Designing a minibinder against a MerR family regulator

A tyrosine on one helix of the target, a MerR family transcriptional regulator, lies among four side chains of the starting 71-residue binder. Along from it, a second helical patch offers a phenylalanine, leucines and basic residues.

Target sequence: MVLPPVAERHHHRKVSTMPRRKDMRIGELARTTNVPVRMLRYYEEQGLITPRRLDNGYREYDSSLVARVRTIRGLLDSGIPTRIIAEMLPCLSDPRQTLVADSNPKLRALLVEQCDKMTERMTFLEQNRDALAQYIDEMDKAGGSRPEPRST

Starting binder: SKEALLAIIAINAILLTNPSAVYDPILSLATDDDDDDDDDPPRPLPFDVDDVVDDLYDENKREFNELKAAQ

Modelled complex:
């Protein structure tokens, strides 16, 4: 089910004459990227996206923001928090830049900290997998044969 | 209990394999349902969502360890 942006009621002009640019409202951006509107407003609050302000006061989202929103979502899906995404985006938005252009020590420190957190979370996932495997083994013992005596 | 340990393992499986999935529920609790497209700037949240996510992992790790130790 799609919630139409009923407040978006007009076309100013033929948009097909504007190369590489298409004006959007937040509802269309959400539908195009499959990112909920409240997440997009969070991205804006965090400074990750910046809509363009029109003369009539309305906000419009340039079509280039589709790729940016998809990049942000991909990084979040990978476990990268928004504070790190904010530091990464300037490096990623120029295809000629490397991630560490200008020796960015703030970004480096954030990435090191995040790498440590991700390592801890991988270990924790492994512990959860092991506990689940133990639970399965106990079910098999109870369901498949006489239970083993409990060792103490 | 074993049911409680299994429940926390299931929660942790979701959090640890789908990190982005926790952001939307956290935001839903902190904001009005369905943001209006009224072109107002978003209001600052009273908390840092990245920090809430980190705290959630830490809380779940503590709970898992307590439940496992009780087995």
């Amino acid at each position: 089910m799609v919630l139409p942006p009923v407040a978006e009621r007009h076309h100013h002009r033929k948009v097909s004459t504007m190369p590489r640019r298409k004006d959007m409202r937040i509802g269309e951006l959400a539908r195009t990227t499959n990112v909920p509107v409240r997440m997009l407003r969070y991205y804006e609050e965090q400074g990750l996206i910046t809509p363009r302000r029109l003369d009539n006061g309305y906000r419009e989202y340039d079509s280039s923001l589709v790729a940016r929103v998809r990049t942000i979502r991909g990084l979040l899906d990978s476990g990268i928090p928004t504070r790190i995404i904010a530091e990464m985006l300037p490096c990623l938005s120029d295809p000629r830049q490397t991630l560490v252009a200008d020796s960015n020590p703030k970004l480096r420190a954030l990435l090191v900290e995040q790498c440590d957190k991700m390592t801890e979370r991988m270990t924790f996932l492994e512990q959860n997998r092991d506990a689940l495997a133990q639970y399965i083994d106990e079910m098999d013992k109870a369901g498949g044969s006489r239970p083993e005596p409990r060792s103490t | 209990s074993k049911e409680a340990l299994l429940a926390i393992i299931a929660i942790n499986a979701i959090l640890l394999t789908n990190p982005s999935a926790v952001y939307d529920p956290i935001l839903s609790l902190a904001t009005d349902d369905d943001d209006d497209d009224d072109d107002d700037p978003p209001r600052p949240l009273p908390f840092d969502v990245d920090d809430v996510v980190d705290d959630l992992y830490d809380e779940n790790k503590r709970e898992f360890n307590e439940l496992k130790a009780a087995q």

All structures and binding outcomes here are predictions from modelled interfaces, not measurements. Substituted residues are always the binder's, and the partners they touch are the target's.

1. R43K/Y57F changes loop residue Arg43, which grazes Glu45, and Tyr57 in helix 3, which rests on Arg121. Predicted affinity turns out essentially unchanged, so the start remains the current lead. Phe57 still lies against Arg121, suggesting that the ring matters more than its hydroxyl.

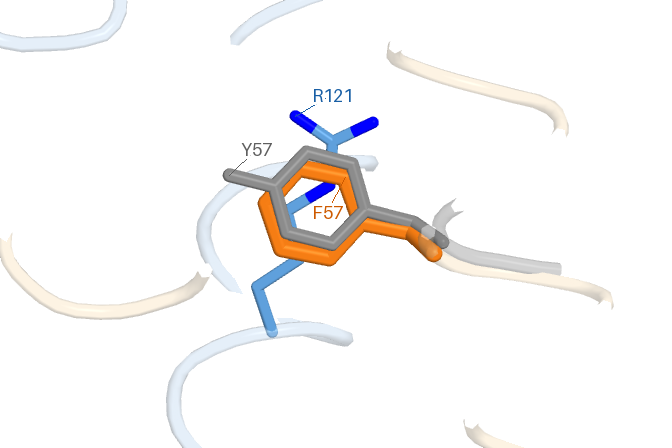
Y57F beside target Arg121, with the old side chain gray, the new one orange and the target's residues blue. Dashes in these pictures mark polar contacts in a single prediction; the text counts only contacts that most of the models share.

2. S20N/L27R/D37E alters Ser20, which hydrogen-bonds to Asp77, Leu27, which lies on Met39 and Tyr42, and peripheral Asp37. Set against the current lead, this mutant is a weaker predicted binder. Asn20 keeps the hydrogen bond and Arg27 reaches Leu76, but binder Tyr23 leaves Tyr42 and binder Asp24 loses its salt bridge to Arg38. A long cation may disrupt this largely hydrophobic patch.

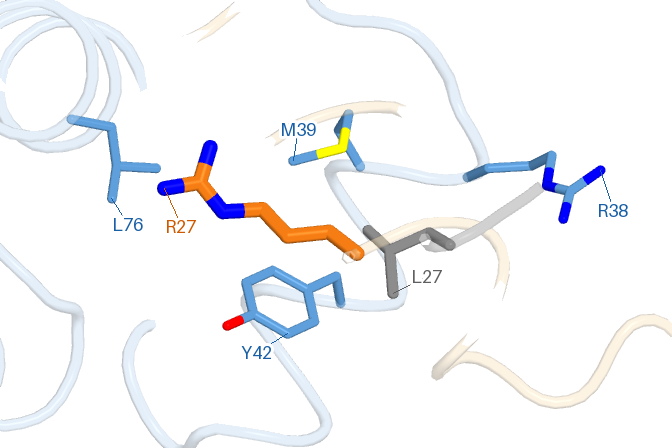
L27R with target Arg38, Met39, Tyr42 and Leu76.

3. L16F/D50K replaces Leu16, nestled against Arg121, Phe124 and Leu125, and Asp50, which hydrogen-bonds to Thr82 and the backbone of Thr82 and Arg83. Together they are predicted to weaken the interaction drastically. No reliable pose emerges, so the cause is uncertain, but lysine cannot accept hydrogen bonds as a carboxylate does, and phenylalanine may be too bulky.

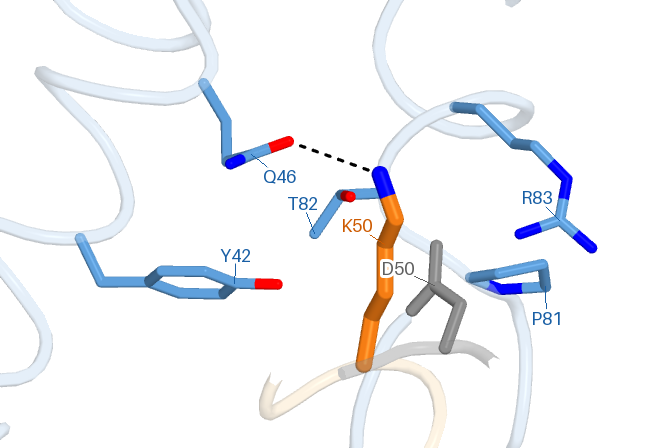
D50K with target Pro81, Thr82 and Arg83.

4. I14E/D38G/R43K involves Ile14, which has no stable partner, and loop residues Asp38 and Arg43, which brush Arg41 and Glu45. Modelled binding improves, and this mutant becomes the current lead. The new residues hardly engage the target, though in helix 1 binder Lys2 gains Tyr135 and Ile9 gains Asn128. The benefit may be indirect and cannot be assigned to one substitution.

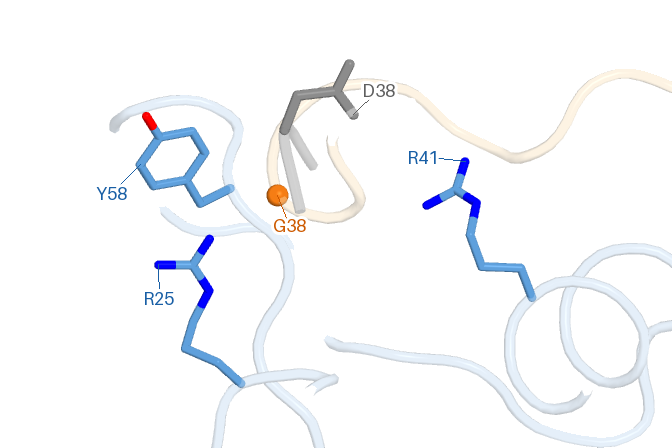
D38G near target Arg25, Arg41 and Tyr58.

5. Y23M/V49F changes two neighbours of target Tyr42: Val49, and Tyr23, which also touches Met39 and Leu76. Computed affinity is much lower. Met23 finds no lasting contact, Phe49 spreads onto Met39, and binder Ser20 loses its packing on Leu76 and Asp77. The ring at 23 probably seats helix 2, although the larger residue at 49 could also be displacing it.

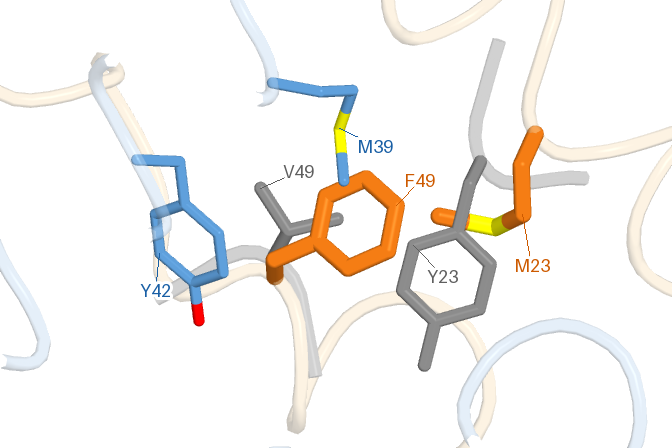
Y23M/V49F with target Met39 and Tyr42, the old binder laid onto the new pose.

6. L16E/P19Y replaces Leu16, on the Phe124 patch, and Pro19, which sits against Gly79 at the start of helix 2. The mutant is a far weaker binder in the model. Tyr19 adds Leu76 and Asp77, but Glu16 retains only Arg121. Even beside an arginine, a carboxylate seems a poor exchange for hydrophobic contact with Phe124 and Leu125.

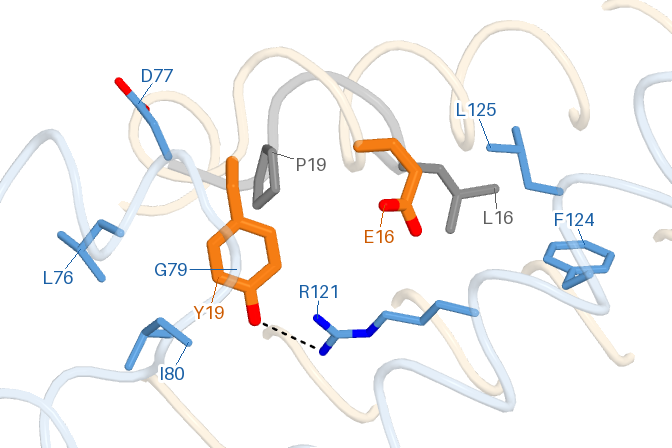
P19Y and L16E with target Leu76, Asp77, Gly79, Arg121, Phe124 and Leu125.

7. I8A/D32G trims Ile8, which skims Asn128, and loop residue Asp32, which has no steady partner. The pair strengthens the predicted interaction and is carried forward as the current lead. Ala8 still skims Asn128 and Gly32 just reaches Arg38, which explains little. Alanine may favour the helix, or glycine may ease the loop.

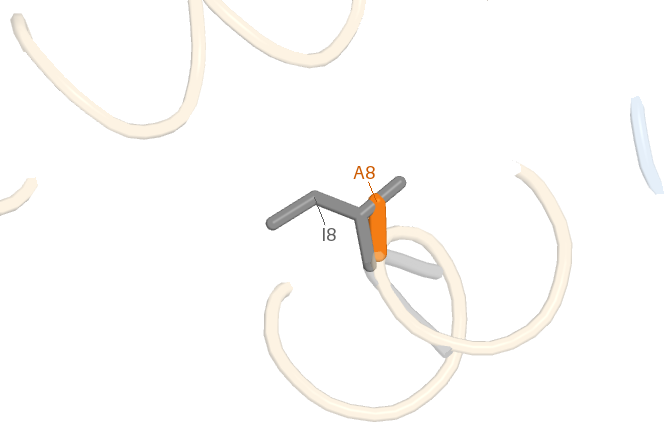
I8A, with no target residue close enough to be drawn.

8. D24S/D37E changes Asp24, which pairs with Arg38 and touches Met39, and unengaged Asp37. Predicted binding remains comparable, and the lead stands. Ser24 hydrogen-bonds to Arg38, while Glu37 forms a salt bridge with Arg31, as binder Asp35 and Asp39 do with Arg38 and Arg25. These loop pairings may be too exposed to add much.

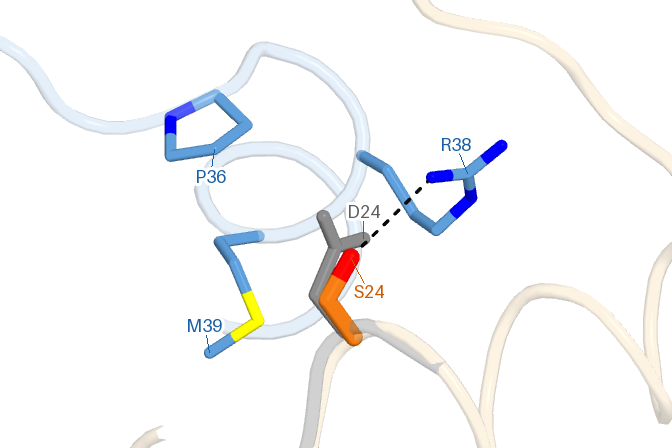
D24S with target Pro36, Arg38 and Met39.

9. D24S/L27I/D58K again removes the Asp24 charge, and changes Leu27, now on Arg38 and Tyr42, and Asp58, which contacts nothing consistently. Expected affinity is about the same, and the lead is kept. Ser24 touches only Met39, so the salt bridge looks dispensable. Ile27 covers Arg38, Met39 and Tyr42, apparently serving as well as leucine.

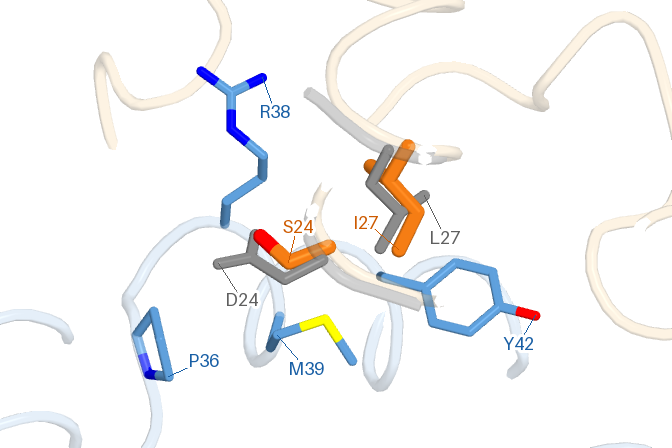
L27I and D24S with target Pro36, Arg38, Met39 and Tyr42.

10. K2I/I9M/D40E alters Lys2, paired with Glu138, Ile9, lying on Asn128, Ala131 and Leu132, and Asp40, whose backbone bonds to Arg59. This is a much weaker predicted binder than the current lead. Glu40 keeps its bond, but the Glu138 salt bridge goes, Met9 misses Ala131, and binder Leu6 and Leu16 lose Tyr135 and Phe124. Helix 1 seems to loosen along its length.

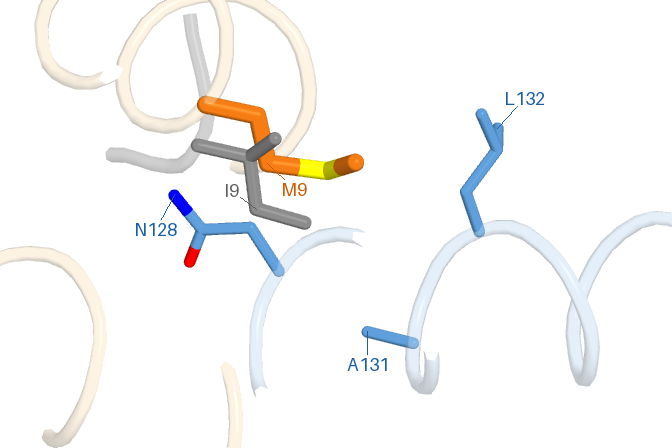
I9M with target Asn128, Ala131 and Leu132.

11. N12R/P19G/K61H changes Asn12, which hydrogen-bonds to Asn128 and touches Phe124, Pro19 on Gly79, and Lys61 on Phe124. The modelled interaction weakens sharply. The pose shifts: Gly19 makes a backbone bond to Leu76 and His61 stays on Phe124, but Arg12 has no stable partner, and binder Ile9 leaves Ala131 and Leu132. Arginine is plausibly too long for the space at 12.

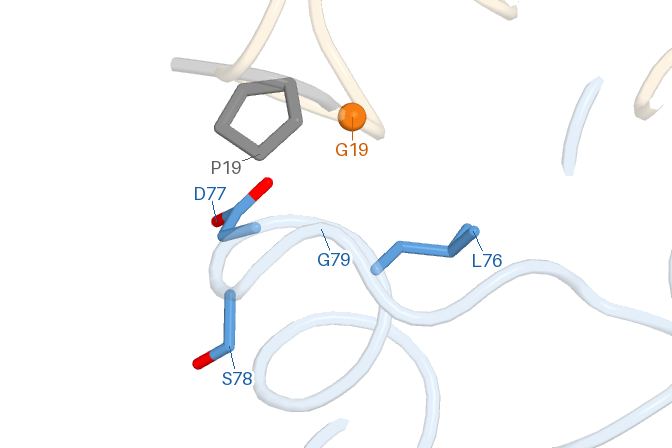
P19G with target Leu76, Asp77, Ser78 and Gly79.

12. A8T/D48S/E59S changes Ala8 and Asp48, in glancing contact with Asn128 and Arg83, and Glu59, which has no regular partner. Computed binding stays comparable, leaving the lead in place. The replacements are just as marginal, which probably explains the tolerance.

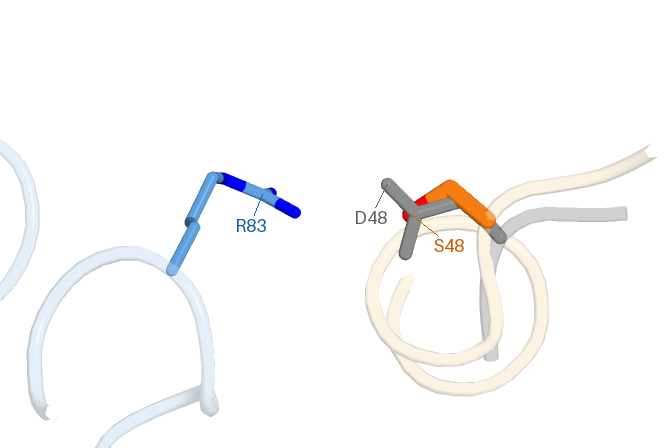
D48S near target Arg83.

13. D37E/P44K alters unengaged Asp37 and Pro44, which grazes Glu45. Predicted affinity is effectively unchanged, and neither is retained. Glu37 again pairs with Arg31, Lys44 barely reaches Glu45, and the loop gains hydrogen bonds to Arg41 and Arg59. Extra polar contacts here seem to count for little, perhaps because they cost the loop its freedom.

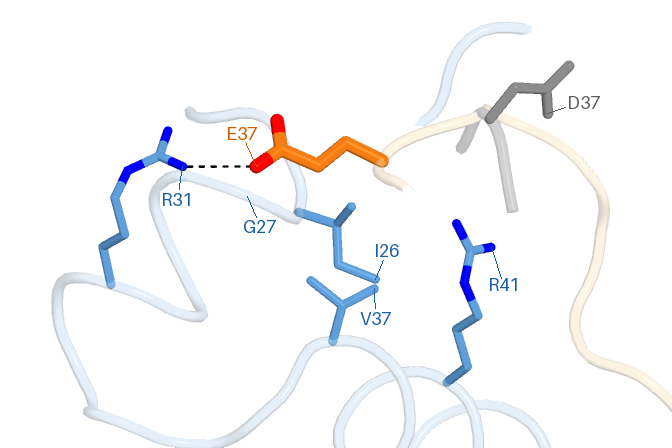
D37E with target Gly27, Arg31 and Arg41, the old binder laid onto the new pose.

14. L6R/Y23R/F64Y replaces Leu6 on Tyr135, Tyr23 on Met39, Tyr42 and Leu76, and Phe64, which spans Phe124, Gln127, Asn128 and Ala131. The mutant is predicted to bind far more weakly. Arg6 stays on Tyr135, but Arg23 keeps only Leu76 and Tyr64 only Phe124. Both original rings probably suit their patches, though their contributions cannot be separated.

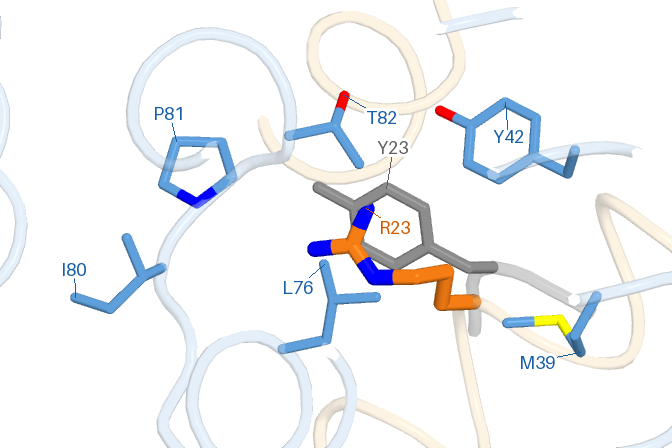
Y23R with target Met39, Tyr42, Leu76 and Thr82.

15. L6R/P19L/Y57R changes Leu6, Pro19 and Tyr57, which rest on Tyr135, Gly79 and Arg121 respectively. The combination greatly weakens the expected interaction. Leu19 gains Leu76 and a backbone bond to Asp77. Arg57 bonds to the Gly79 backbone but sits close to Arg121, and binder Asp54 loses its salt bridges to Lys117 and Arg121. Repulsion in this basic patch is a likely contributor.

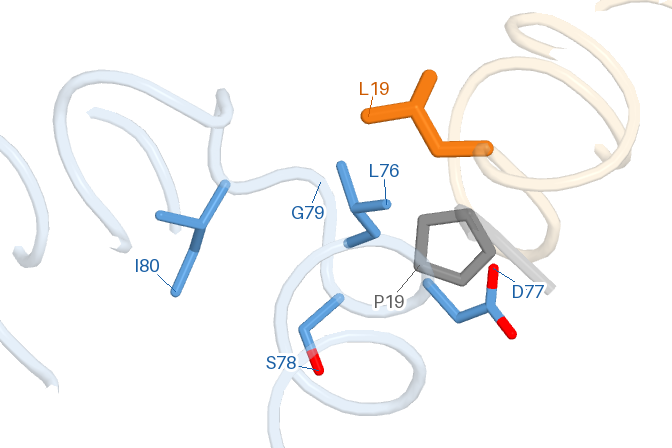
P19L with target Leu76, Asp77 and Gly79.

16. N12D/D24I/Y57F alters Asn12, bonded to Asn128, Asp24, paired with Arg38, and Tyr57 on Arg121. Modelled binding deteriorates severely. Asp12 keeps its contacts, yet binder Ile9 loses Leu132 and Leu16 loses Arg121 and Phe124, while Ile24 trades Arg38 for Pro36. Since Y57F was tolerated earlier, I suspect the charge beside Phe124 or the hydrophobic bulk at 24.

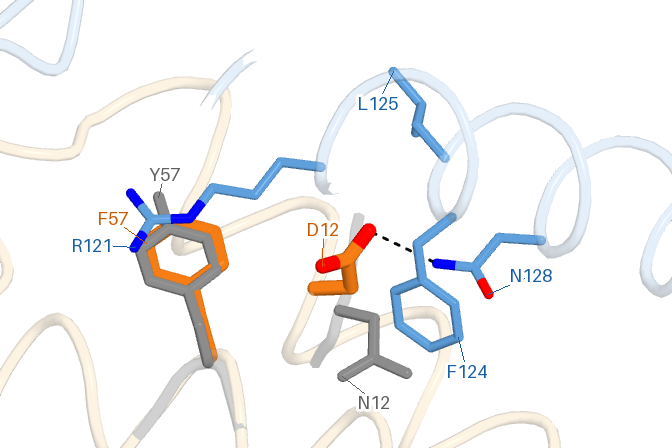
N12D and Y57F with target Arg121, Phe124, Leu125 and Asn128.

17. K2E/P19F/K43L changes Lys2, paired with Glu138, Pro19 on Gly79, and Lys43, at the fringe near Glu45. Predicted affinity comes out lower. Phe19 adds Asp77 and Arg121, but Glu2 forfeits the salt bridge. The charge reversal may be responsible, or the loss of proline's compact, rigid ring.

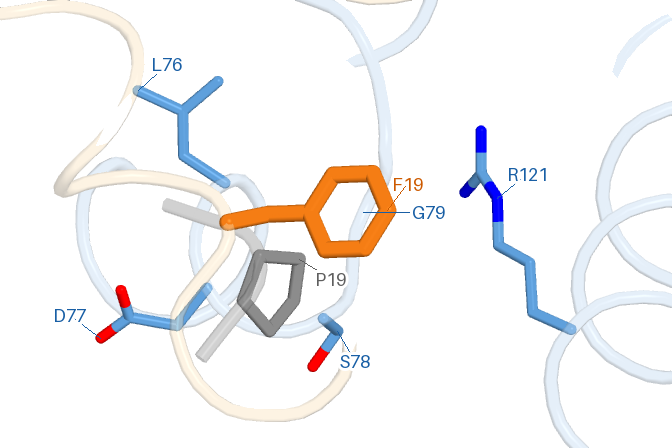
P19F with target Asp77, Gly79 and Arg121.

The best design is mutant 7, which carries I8A/I14E/D32G/D38G/R43K. It has a confidently modelled interface and is predicted to bind better than the start.

Final binder: SKEALLAAIAINAELLTNPSAVYDPILSLATGDDDDDGDDPPKPLPFDVDDVVDDLYDENKREFNELKAAQ

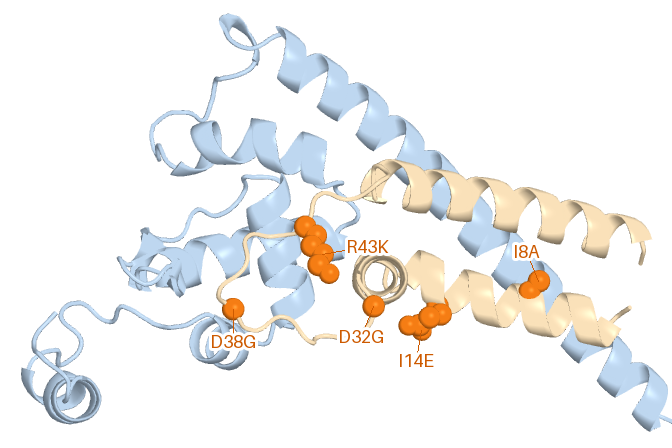
The final complex, with the target pale blue, the binder pale orange and side chains that differ from the start as orange spheres.

The predictions favour keeping the central contacts intact, since both gains came from peripheral changes. Along the target helix from Arg121 to Glu138, they favour aliphatic binder residues at 6, 9 and 16, neutral Asn12, Phe64, and Lys2 to meet Glu138. Around target Met39, Tyr42 and Leu76, they favour Tyr23, leucine or isoleucine at 27, and compact Val49. Pro19 and Ser20 suit target Gly79 and Asp77, and aspartate or serine will do at 24. Target Thr82, Arg83, Lys117 and Arg121 are best met by binder Asp50, Asp51 and Asp54, with an aromatic ring at 57.

The predictions disfavour new charges on the hydrophobic patches, cations facing the basic patch, and replacing Pro19, while extra loop salt bridges bring no evident gain. Every mutant combined substitutions, so these preferences for individual positions remain inferences.